# Designing a minibinder against a HesB family protein

The starting design is a 70-residue minibinder that lays its strands against a HesB family protein from Clostridiaceae, possibly a single domain of that protein.

Target sequence: METTKKEVLTLSEGAYNEFKSFLASNNVTDSNIRISLAGYACSGPRFGLMVDAPGAEDLVATVNDINFIVEKNLYEEFEGFQILSSEENFGQGMVLRPNKVDDSAGGCSSCSGC

Starting binder sequence: SLKRILLVPVNFKGKKVLFFIEYEDGESEYATAEGAIKVDDEYYDFNFYLKKNKNGKYDVYGVSVERIPQ

The two are predicted to dock like this:
Amino acid sequence: METTKKEVLTLSEGAYNEFKSFLASNNVTDSNIRISLAGYACSGPRFGLMVDAPGAEDLVATVNDINFIVEKNLYEEFEGFQILSSEENFGQGMVLRPNKVDDSAGGCSSCSGC
Amino acid sequence: SLKRILLVPVNFKGKKVLFFIEYEDGESEYATAEGAIKVDDEYYDFNFYLKKNKNGKYDVYGVSVERIPQ
Repeated sequence: METTKKEVLTLSEGAYNEFKSFLASNNVTDSNIRISLAGYACSGPRFGLMVDAPGAEDLVATVNDINFIVEKNLYEEFEGFQILSSEENFGQGMVLRPNKVDDSAGGCSSCSGC
Repeated sequence: SLKRILLVPVNFKGKKVLFFIEYEDGESEYATAEGAIKVDDEYYDFNFYLKKNKNGKYDVYGVSVERIPQ
């Protein structure tokens, strides 16, 4: 039996509007945006976004007109993602981060000189 | 100095990649940032080279990419 599904992606109305504005400003008209694990750095996992199509092993979270795609394995590891607006990130710009902090996966959160 | 994030779109290997890159906004005219993406089951590191324009905002003027075996 399936477990209770957690949210694949969360973002505020402000974060959505800012992200949509970014796409429009760069002539990205595609509606399917994949979130993927792009490697690990000293500060933890790195994630990337790209225009892609969903496949059989993907979860899709639709926010208005945007379909965010996350591989099932990635969701299981990080329990979803957040996109924060620049305002939510203290004026430092938009950020994408995982819901699950690294200690459940045994990751290292301390890093200097990286 | 302040850490800031810039969204940078890149066409790479026929894909539209969207990078959230972090750089140091300070006194320096120049800054660098890193991005990462997985395409076709291969991992790539990007380096972005930024220069502050006359409006005080940083623009990307150079990009390098390296495939990371794993």

The binder's first two strands pair with the target's backbone, binder I5 with target Q92 and binder K16 and L18 with target V51 and L49. Between them, binder L7, L18 and F20 cover a hydrophobic surface that includes target F19, F22, L49 and M94. Salt bridges reach target D30, R46 and D52.

All structures and binding effects here are computed, not measured. Every change is made in the binder, and each variant is built on and compared with the incumbent, the best design so far.

## P9→L + I37→S

Q: Binder P9 rests against target F22 and N26, and binder I37 against target G48. Following P9→L + I37→S, how does the binder compare with the starting design?

A: It is predicted to bind far better and becomes the incumbent. L9 meets target N26 and V28, S37 only grazes target A38, and binder L18 gains target F19 and M50 while losing I33. Replacing proline may suit the strand, but neither change is tested alone.

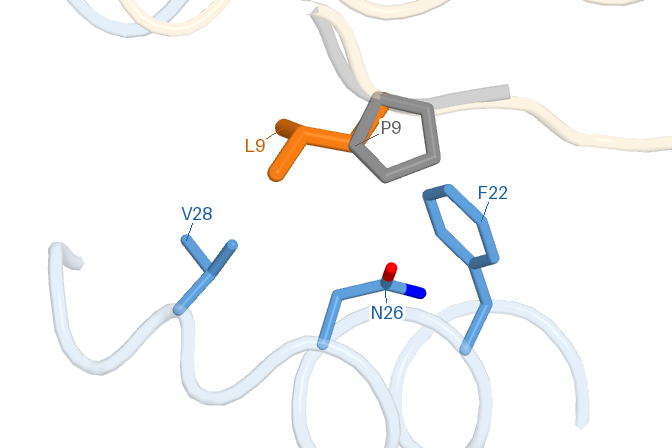
P9→L near target F22, N26 and V28, with the old side chain gray, the new one orange and target residues blue. Each close-up shows one of several predicted models, with close polar atoms joined by dashes; the discussion ignores those that don't recur across predictions.

## L18→H

Q: Binder L18 lies among target F19, F22, L49 and M50. What is the effect of L18→H on binding?

A: Strongly unfavourable, by prediction. The model cannot place this variant with confidence. A polar imidazole probably fits poorly among these oily side chains.

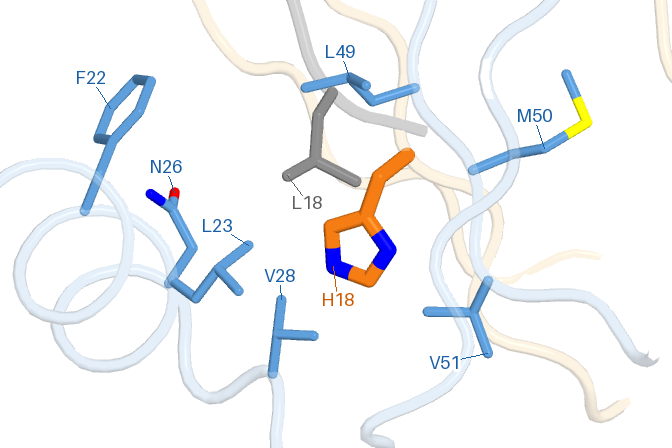
L18→H beside target F22, L23, L49 and M50.

## E27→D

Q: Binder E27 sits in a loop with no lasting target contact. Would swapping the incumbent for E27→D improve our design?

A: No, the prediction is a lateral move, so E27 stays. D27 is equally detached, which probably explains the indifference, although binder L9 loses touch with target V28.

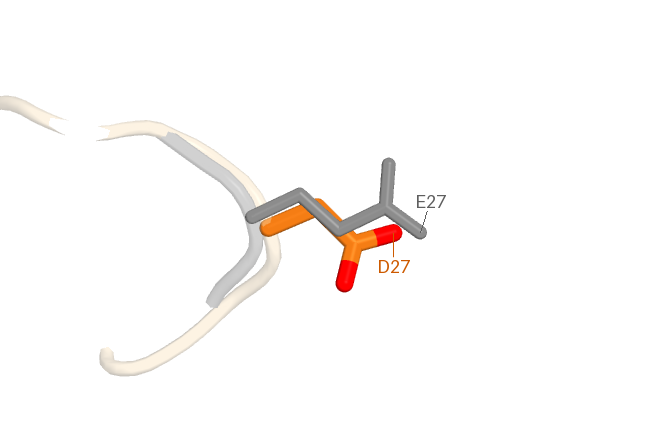
E27→D, with no target residue near enough to draw.

## I5→T + K15→R + V17→L

Q: Binder I5 pairs with target Q92 and lies along G93, M94 and V95. Binder K15 brushes target D52, and binder V17 touches target M50. Up, down or flat: where does I5→T + K15→R + V17→L send binding?

A: Up, in the prediction, and this becomes the incumbent. T5 keeps the pairing and adds hydrogen bonds to the backbone of target Q92, G93 and M94. R15 forms a salt bridge with target D52 and joins L17 against target M50. The new polar bonds are a plausible reason, though the changes are not separated.

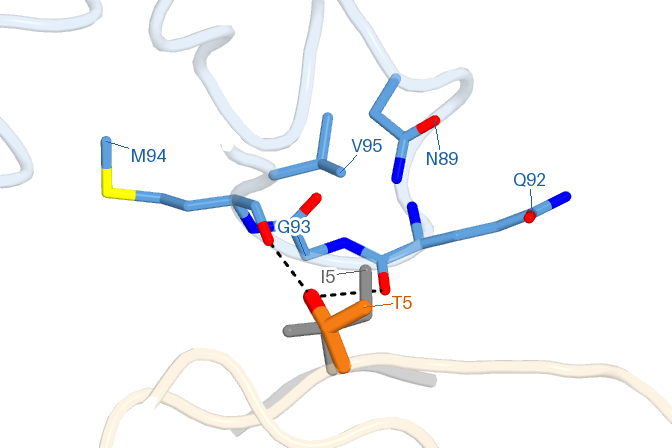
I5→T alongside target Q92, G93, M94 and V95.

## K3→Y

Q: Binder K3 only skims target Q92. Does K3→Y gain or lose affinity?

A: Predicted affinity is about the same, and K3 stays. Y3 skims the same residue, so its ring apparently finds little to cover.

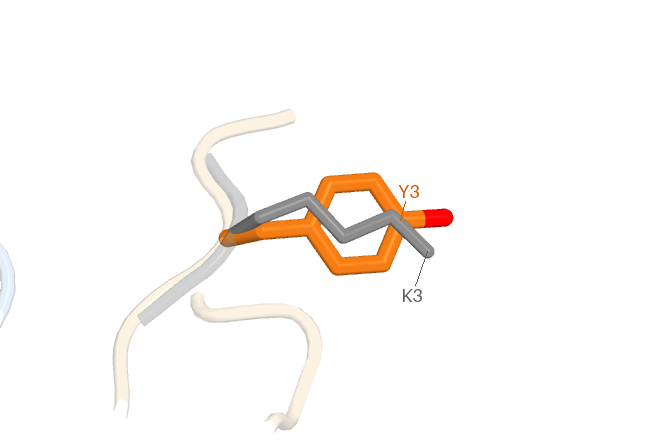
K3→Y, with no target residue in drawing range.

## R4→K + L17→F

Q: Binder R4 hydrogen-bonds to the backbone of target G91, and binder L17 touches target M50. How does R4→K + L17→F compare with the incumbent?

A: It is predicted to bind far worse. K4 leans on target Q92 without the G91 bond, F17 still meets target M50, and binder F20 loses target F19 and I83. Lysine may lack the reach of arginine, or the larger ring may shift the fit.

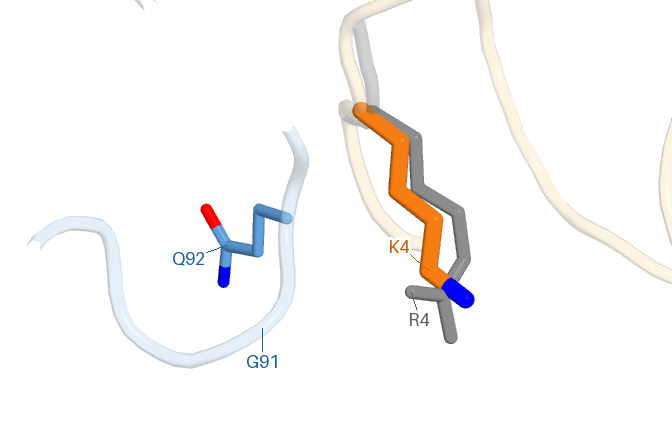
R4→K next to target G91 and Q92.

## V8→I + L18→V + S37→W

Q: Binder V8 and S37 graze target F22 and A38 respectively, while binder L18 contacts target F19, F22 and L49. How would you characterise V8→I + L18→V + S37→W?

A: Unfavourable: predicted binding suffers. I8 remains marginal, and V18 no longer reaches target F19. W37 spreads over target A38, G48, L49 and M50, while binder R15 and L17 lose M50 and the salt bridge to target D52 breaks. The tryptophan may displace useful contacts, but the shorter valine could also contribute.

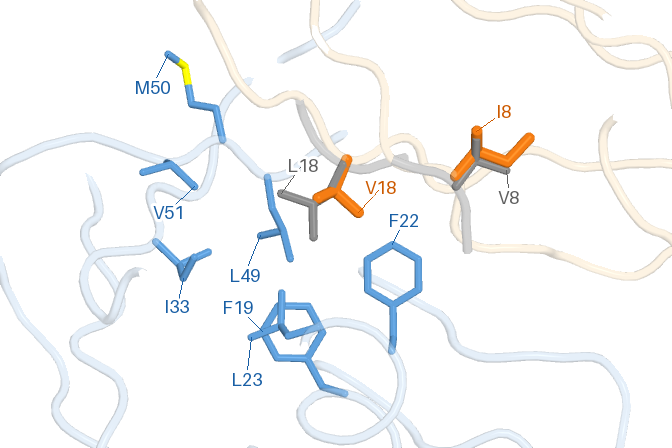
L18→V and V8→I near target F19, F22, I33 and L49.

## L7→I + S37→E

Q: Binder L7 sits against target F19 and F22, and binder S37 hardly meets target A38. Would L7→I + S37→E be an improvement?

A: No, it is computed to be a sideways step and is not kept. I7 trades target F19 for M94, and E37 touches target G48 and hydrogen-bonds to the backbone of L49. Binder T5, R15 and F20 each give up some contact, so gains and losses may cancel.

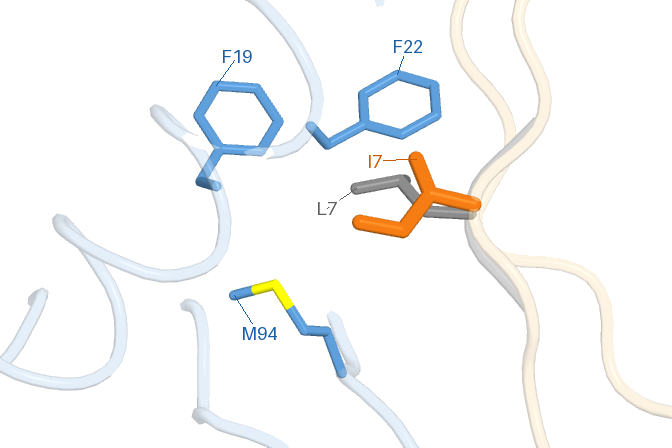
L7→I among target F19, F22 and M94.

## L7→V + L18→Q

Q: Binder L7 and L18 both contact target F19 and F22, and L18 also meets target L49. Is binding up, down or flat with L7→V + L18→Q?

A: Sharply down, by prediction, with no reliable placement on the target. As with histidine, a polar group at binder position 18 is the likely problem, though valine's share is unknown.

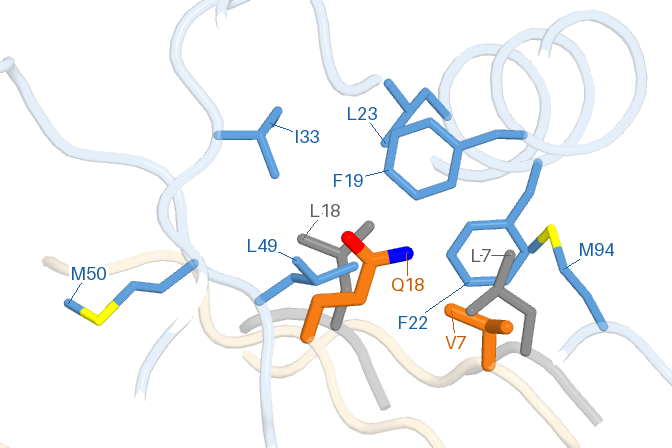
L18→Q and L7→V around target F19, F22, L49 and M94.

## L7→K

Q: Binder L7 lies against the rings of target F19 and F22. Does L7→K lose or gain affinity?

A: It gains predicted affinity and becomes the incumbent. K7 forms a salt bridge with target E18 while touching F22 and M94, and binder L18 picks up target L23 and I33. Lysine probably suits this rim because its carbon chain covers hydrophobic surface while its charged tip reaches the acid. The gain comes despite binder T5 losing some hydrogen bonds.

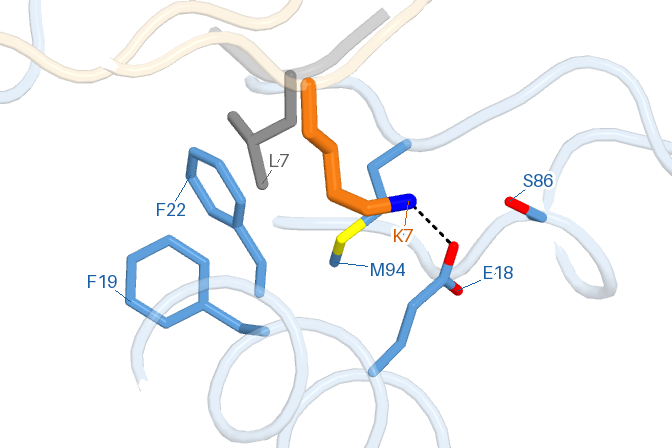
L7→K with target E18, F19, F22 and M94.

## K16→Y + L17→Y + N47→Y

Q: Binder K16 forms a salt bridge with target D30 and touches V28 and V51. Binder L17 meets target M50, and binder N47 has no stable contact. How does the binder fare after K16→Y + L17→Y + N47→Y?

A: It is predicted to bind worse. Y16 keeps target V51 but loses D30 and V28, Y17 stays on target M50, and Y47 remains unengaged. The missing salt bridge is a reasonable suspect, although binder L18 also loses target L23 and I33.

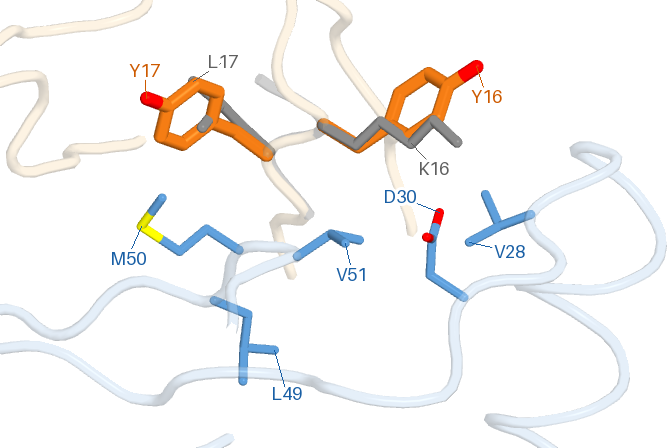
K16→Y and L17→Y near target V28, D30, M50 and V51.

## L18→M

Q: Binder L18 now nestles among target F19, F22, L23, I33 and L49. What effect does L18→M have?

A: Neutral: predicted binding is essentially unaltered, and leucine stays. M18 exchanges target F19 and L23 for M50 and keeps the backbone pairing. A flexible hydrophobic chain of similar size seems to serve equally well.

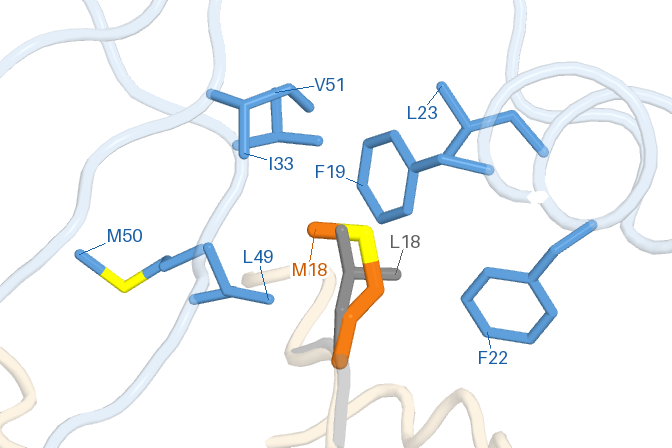
L18→M among target F22, I33, L49 and M50.

## K7→R + K16→R + F20→A

Q: Binder K7 and K16 form salt bridges with target E18 and D30 respectively. Binder F20 sits among target F19, L49, I83, M94, V95 and L96. Would K7→R + K16→R + F20→A improve on the incumbent?

A: No, the prediction is a major setback. Both arginines preserve the salt bridges, but A20 only brushes target M94. Emptying the space the phenyl ring filled is the likeliest cause, though that change is not isolated.

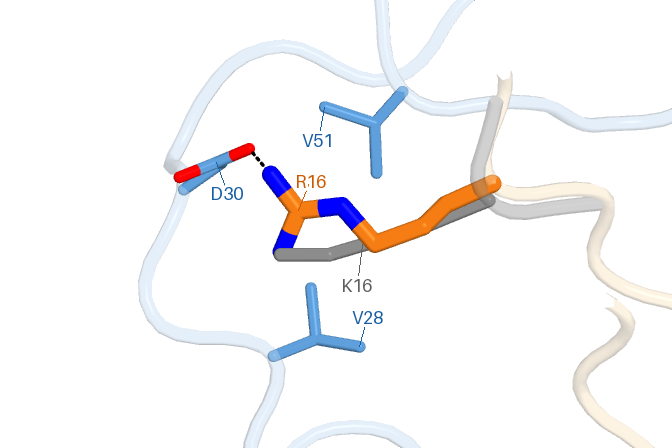
K16→R beside target V28, D30 and V51.

## L18→I

Q: Binder L18 contacts target F19, F22, L23, I33 and L49. Up, down or flat for L18→I?

A: Flat, as modelled, so the incumbent stands. I18 lets go of target L23 and I33 but holds F19, F22 and L49, which is apparently enough.

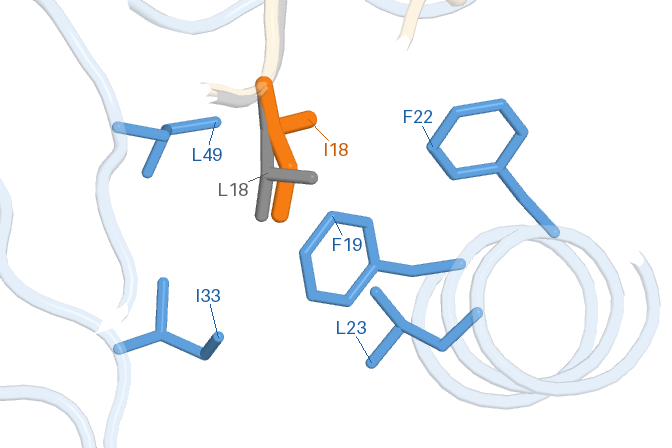
L18→I with target F19, F22, L23, I33 and L49.

## K3→E + K7→H + G35→D

Q: Binder K3 skims target Q92, binder K7 engages target E18, F22 and M94, and the backbone of binder G35 hydrogen-bonds to target R46. Is affinity gained or lost with K3→E + K7→H + G35→D?

A: Predicted affinity falls steeply, and no dependable binding mode emerges. Histidine is shorter than lysine and mostly uncharged, and aspartate may not fit where glycine does, but there are no contacts to settle the cause.

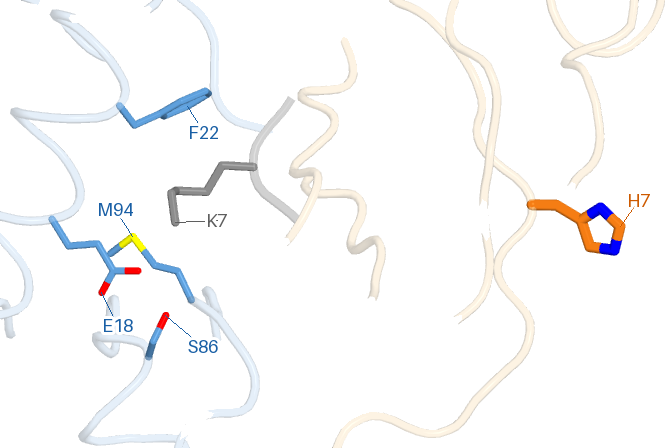
K7→H, overlaid on the earlier design's pose, near target E18, F22 and M94.

## R4→K + F20→Y

Q: Binder R4 bonds to the backbone of target G91 and touches Q92, while binder F20 fills the hollow lined by target L49, I83 and L96. How does R4→K + F20→Y compare?

A: It is expected to bind far worse. K4 again lacks the G91 bond, and Y20 loses target I83 while gaining F22. Burying a hydroxyl may be costly, but R4→K now features in two large losses, so tyrosine cannot be singled out.

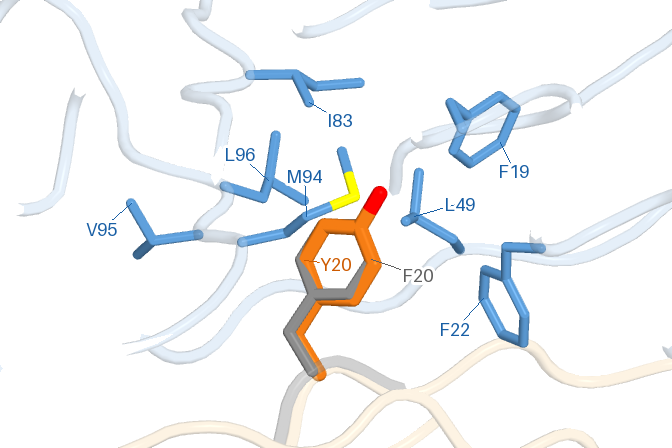
F20→Y among target F19, F22, L49, I83, M94 and L96.

## L17→V

Q: Binder L17 leans on target M50. How does L17→V affect binding?

A: The computed effect is neutral, and leucine stays. V17 still meets target M50, as binder V39 now does too. This suggests that the earlier gain from I5→T + K15→R + V17→L owes little to the leucine.

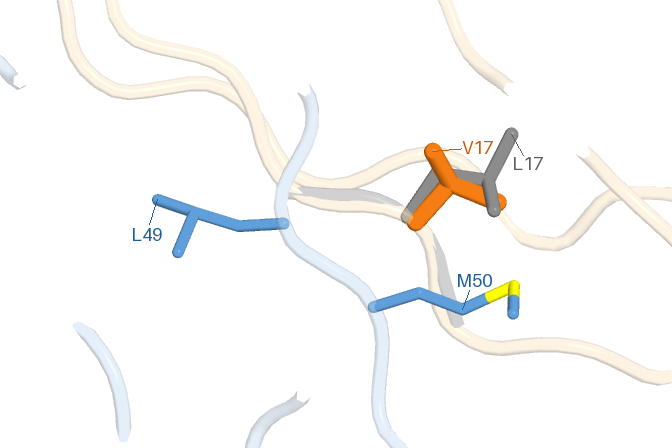
L17→V next to target L49 and M50.

## L17→E

Q: Target M50 is the partner of binder L17. Would swapping in L17→E improve the design?

A: No, it is a predicted setback. E17 makes only glancing contact with target L49 and M50. A carboxylate is probably a poor partner for methionine's nonpolar side chain.

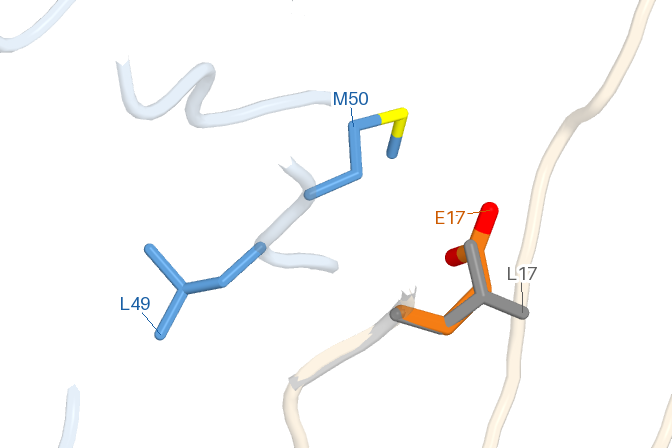
L17→E beside target L49 and M50.

## K7→L + L18→F + S37→I

Q: Binder K7 forms a salt bridge with target E18, binder L18 sits between target F22, L49 and their neighbours, and binder S37 grazes target A38. Is binding up, down or flat with K7→L + L18→F + S37→I?

A: Far down, according to the prediction. L7 gives up the salt bridge, I37 meets target M50, and F18 spreads to target V28, M50 and V51, while binder F20 loses target F19 and I83. Leucine at position 7 has already proved the weaker choice in the model, and the bulky F18 may also push F20 out of place.

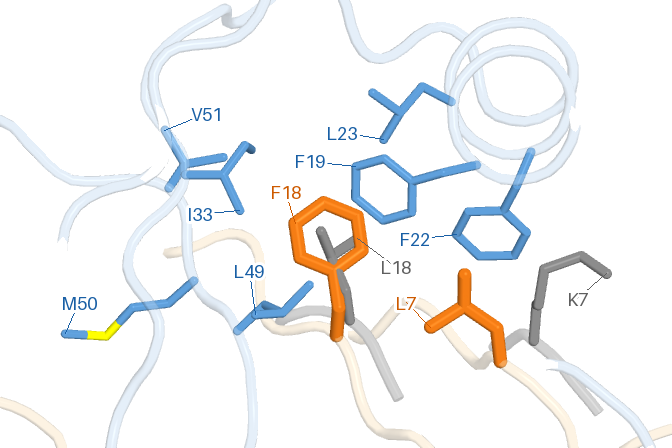
L18→F and K7→L near target F19, F22, L23, I33 and L49.

## What this target wants

The best design carries I5→T + L7→K + P9→L + K15→R + V17→L + I37→S. It is predicted to bind far better than the start, with a confidently modelled interface.

Final binder sequence: SLKRTLKVLVNFKGRKLLFFIEYEDGESEYATAEGASKVDDEYYDFNFYLKKNKNGKYDVYGVSVERIPQ

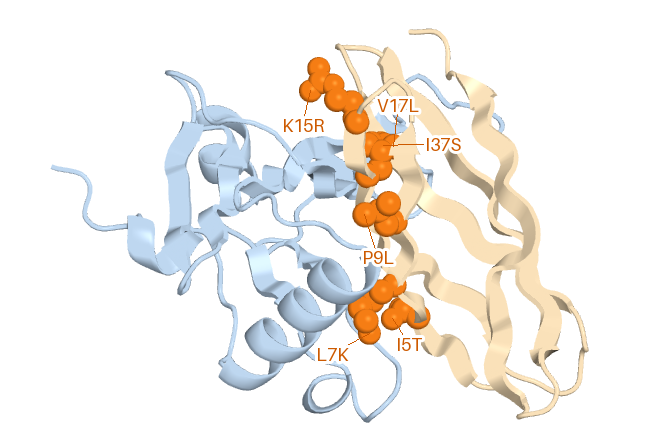
The final complex, with the target pale blue, the binder pale orange and side chains that differ from the start as orange spheres.

The predictions favor a hydrophobic centre held between paired strands. Binder position 18, facing target F19, F22 and L49, needs a medium nonpolar side chain: leucine, isoleucine or methionine. Phenylalanine at binder position 20 fills the neighbouring hollow, and leucine or valine at 17 covers target M50.

Around that centre, they favor polar groups with specific partners. Lysine at binder position 7 reaches target E18, the clearest benefit from a single change. Binder R15, K16 and D45 pair with target D52, D30 and R46, while binder R4 and T5 bond to the target backbone between G91 and M94. Binder L9 and S37 are supported only as a pair, and the changes tried alone at positions 3 and 27 make little difference.

The predictions argue against polar residues at binder position 18 and an acid at 17. With less certainty, since these changes come in combinations, they also discourage replacing binder R4, K16 or F20 and putting aromatic rings at 17, 18 or 37. Extra contact from a larger side chain does not ensure better predicted binding when its neighbours lose theirs.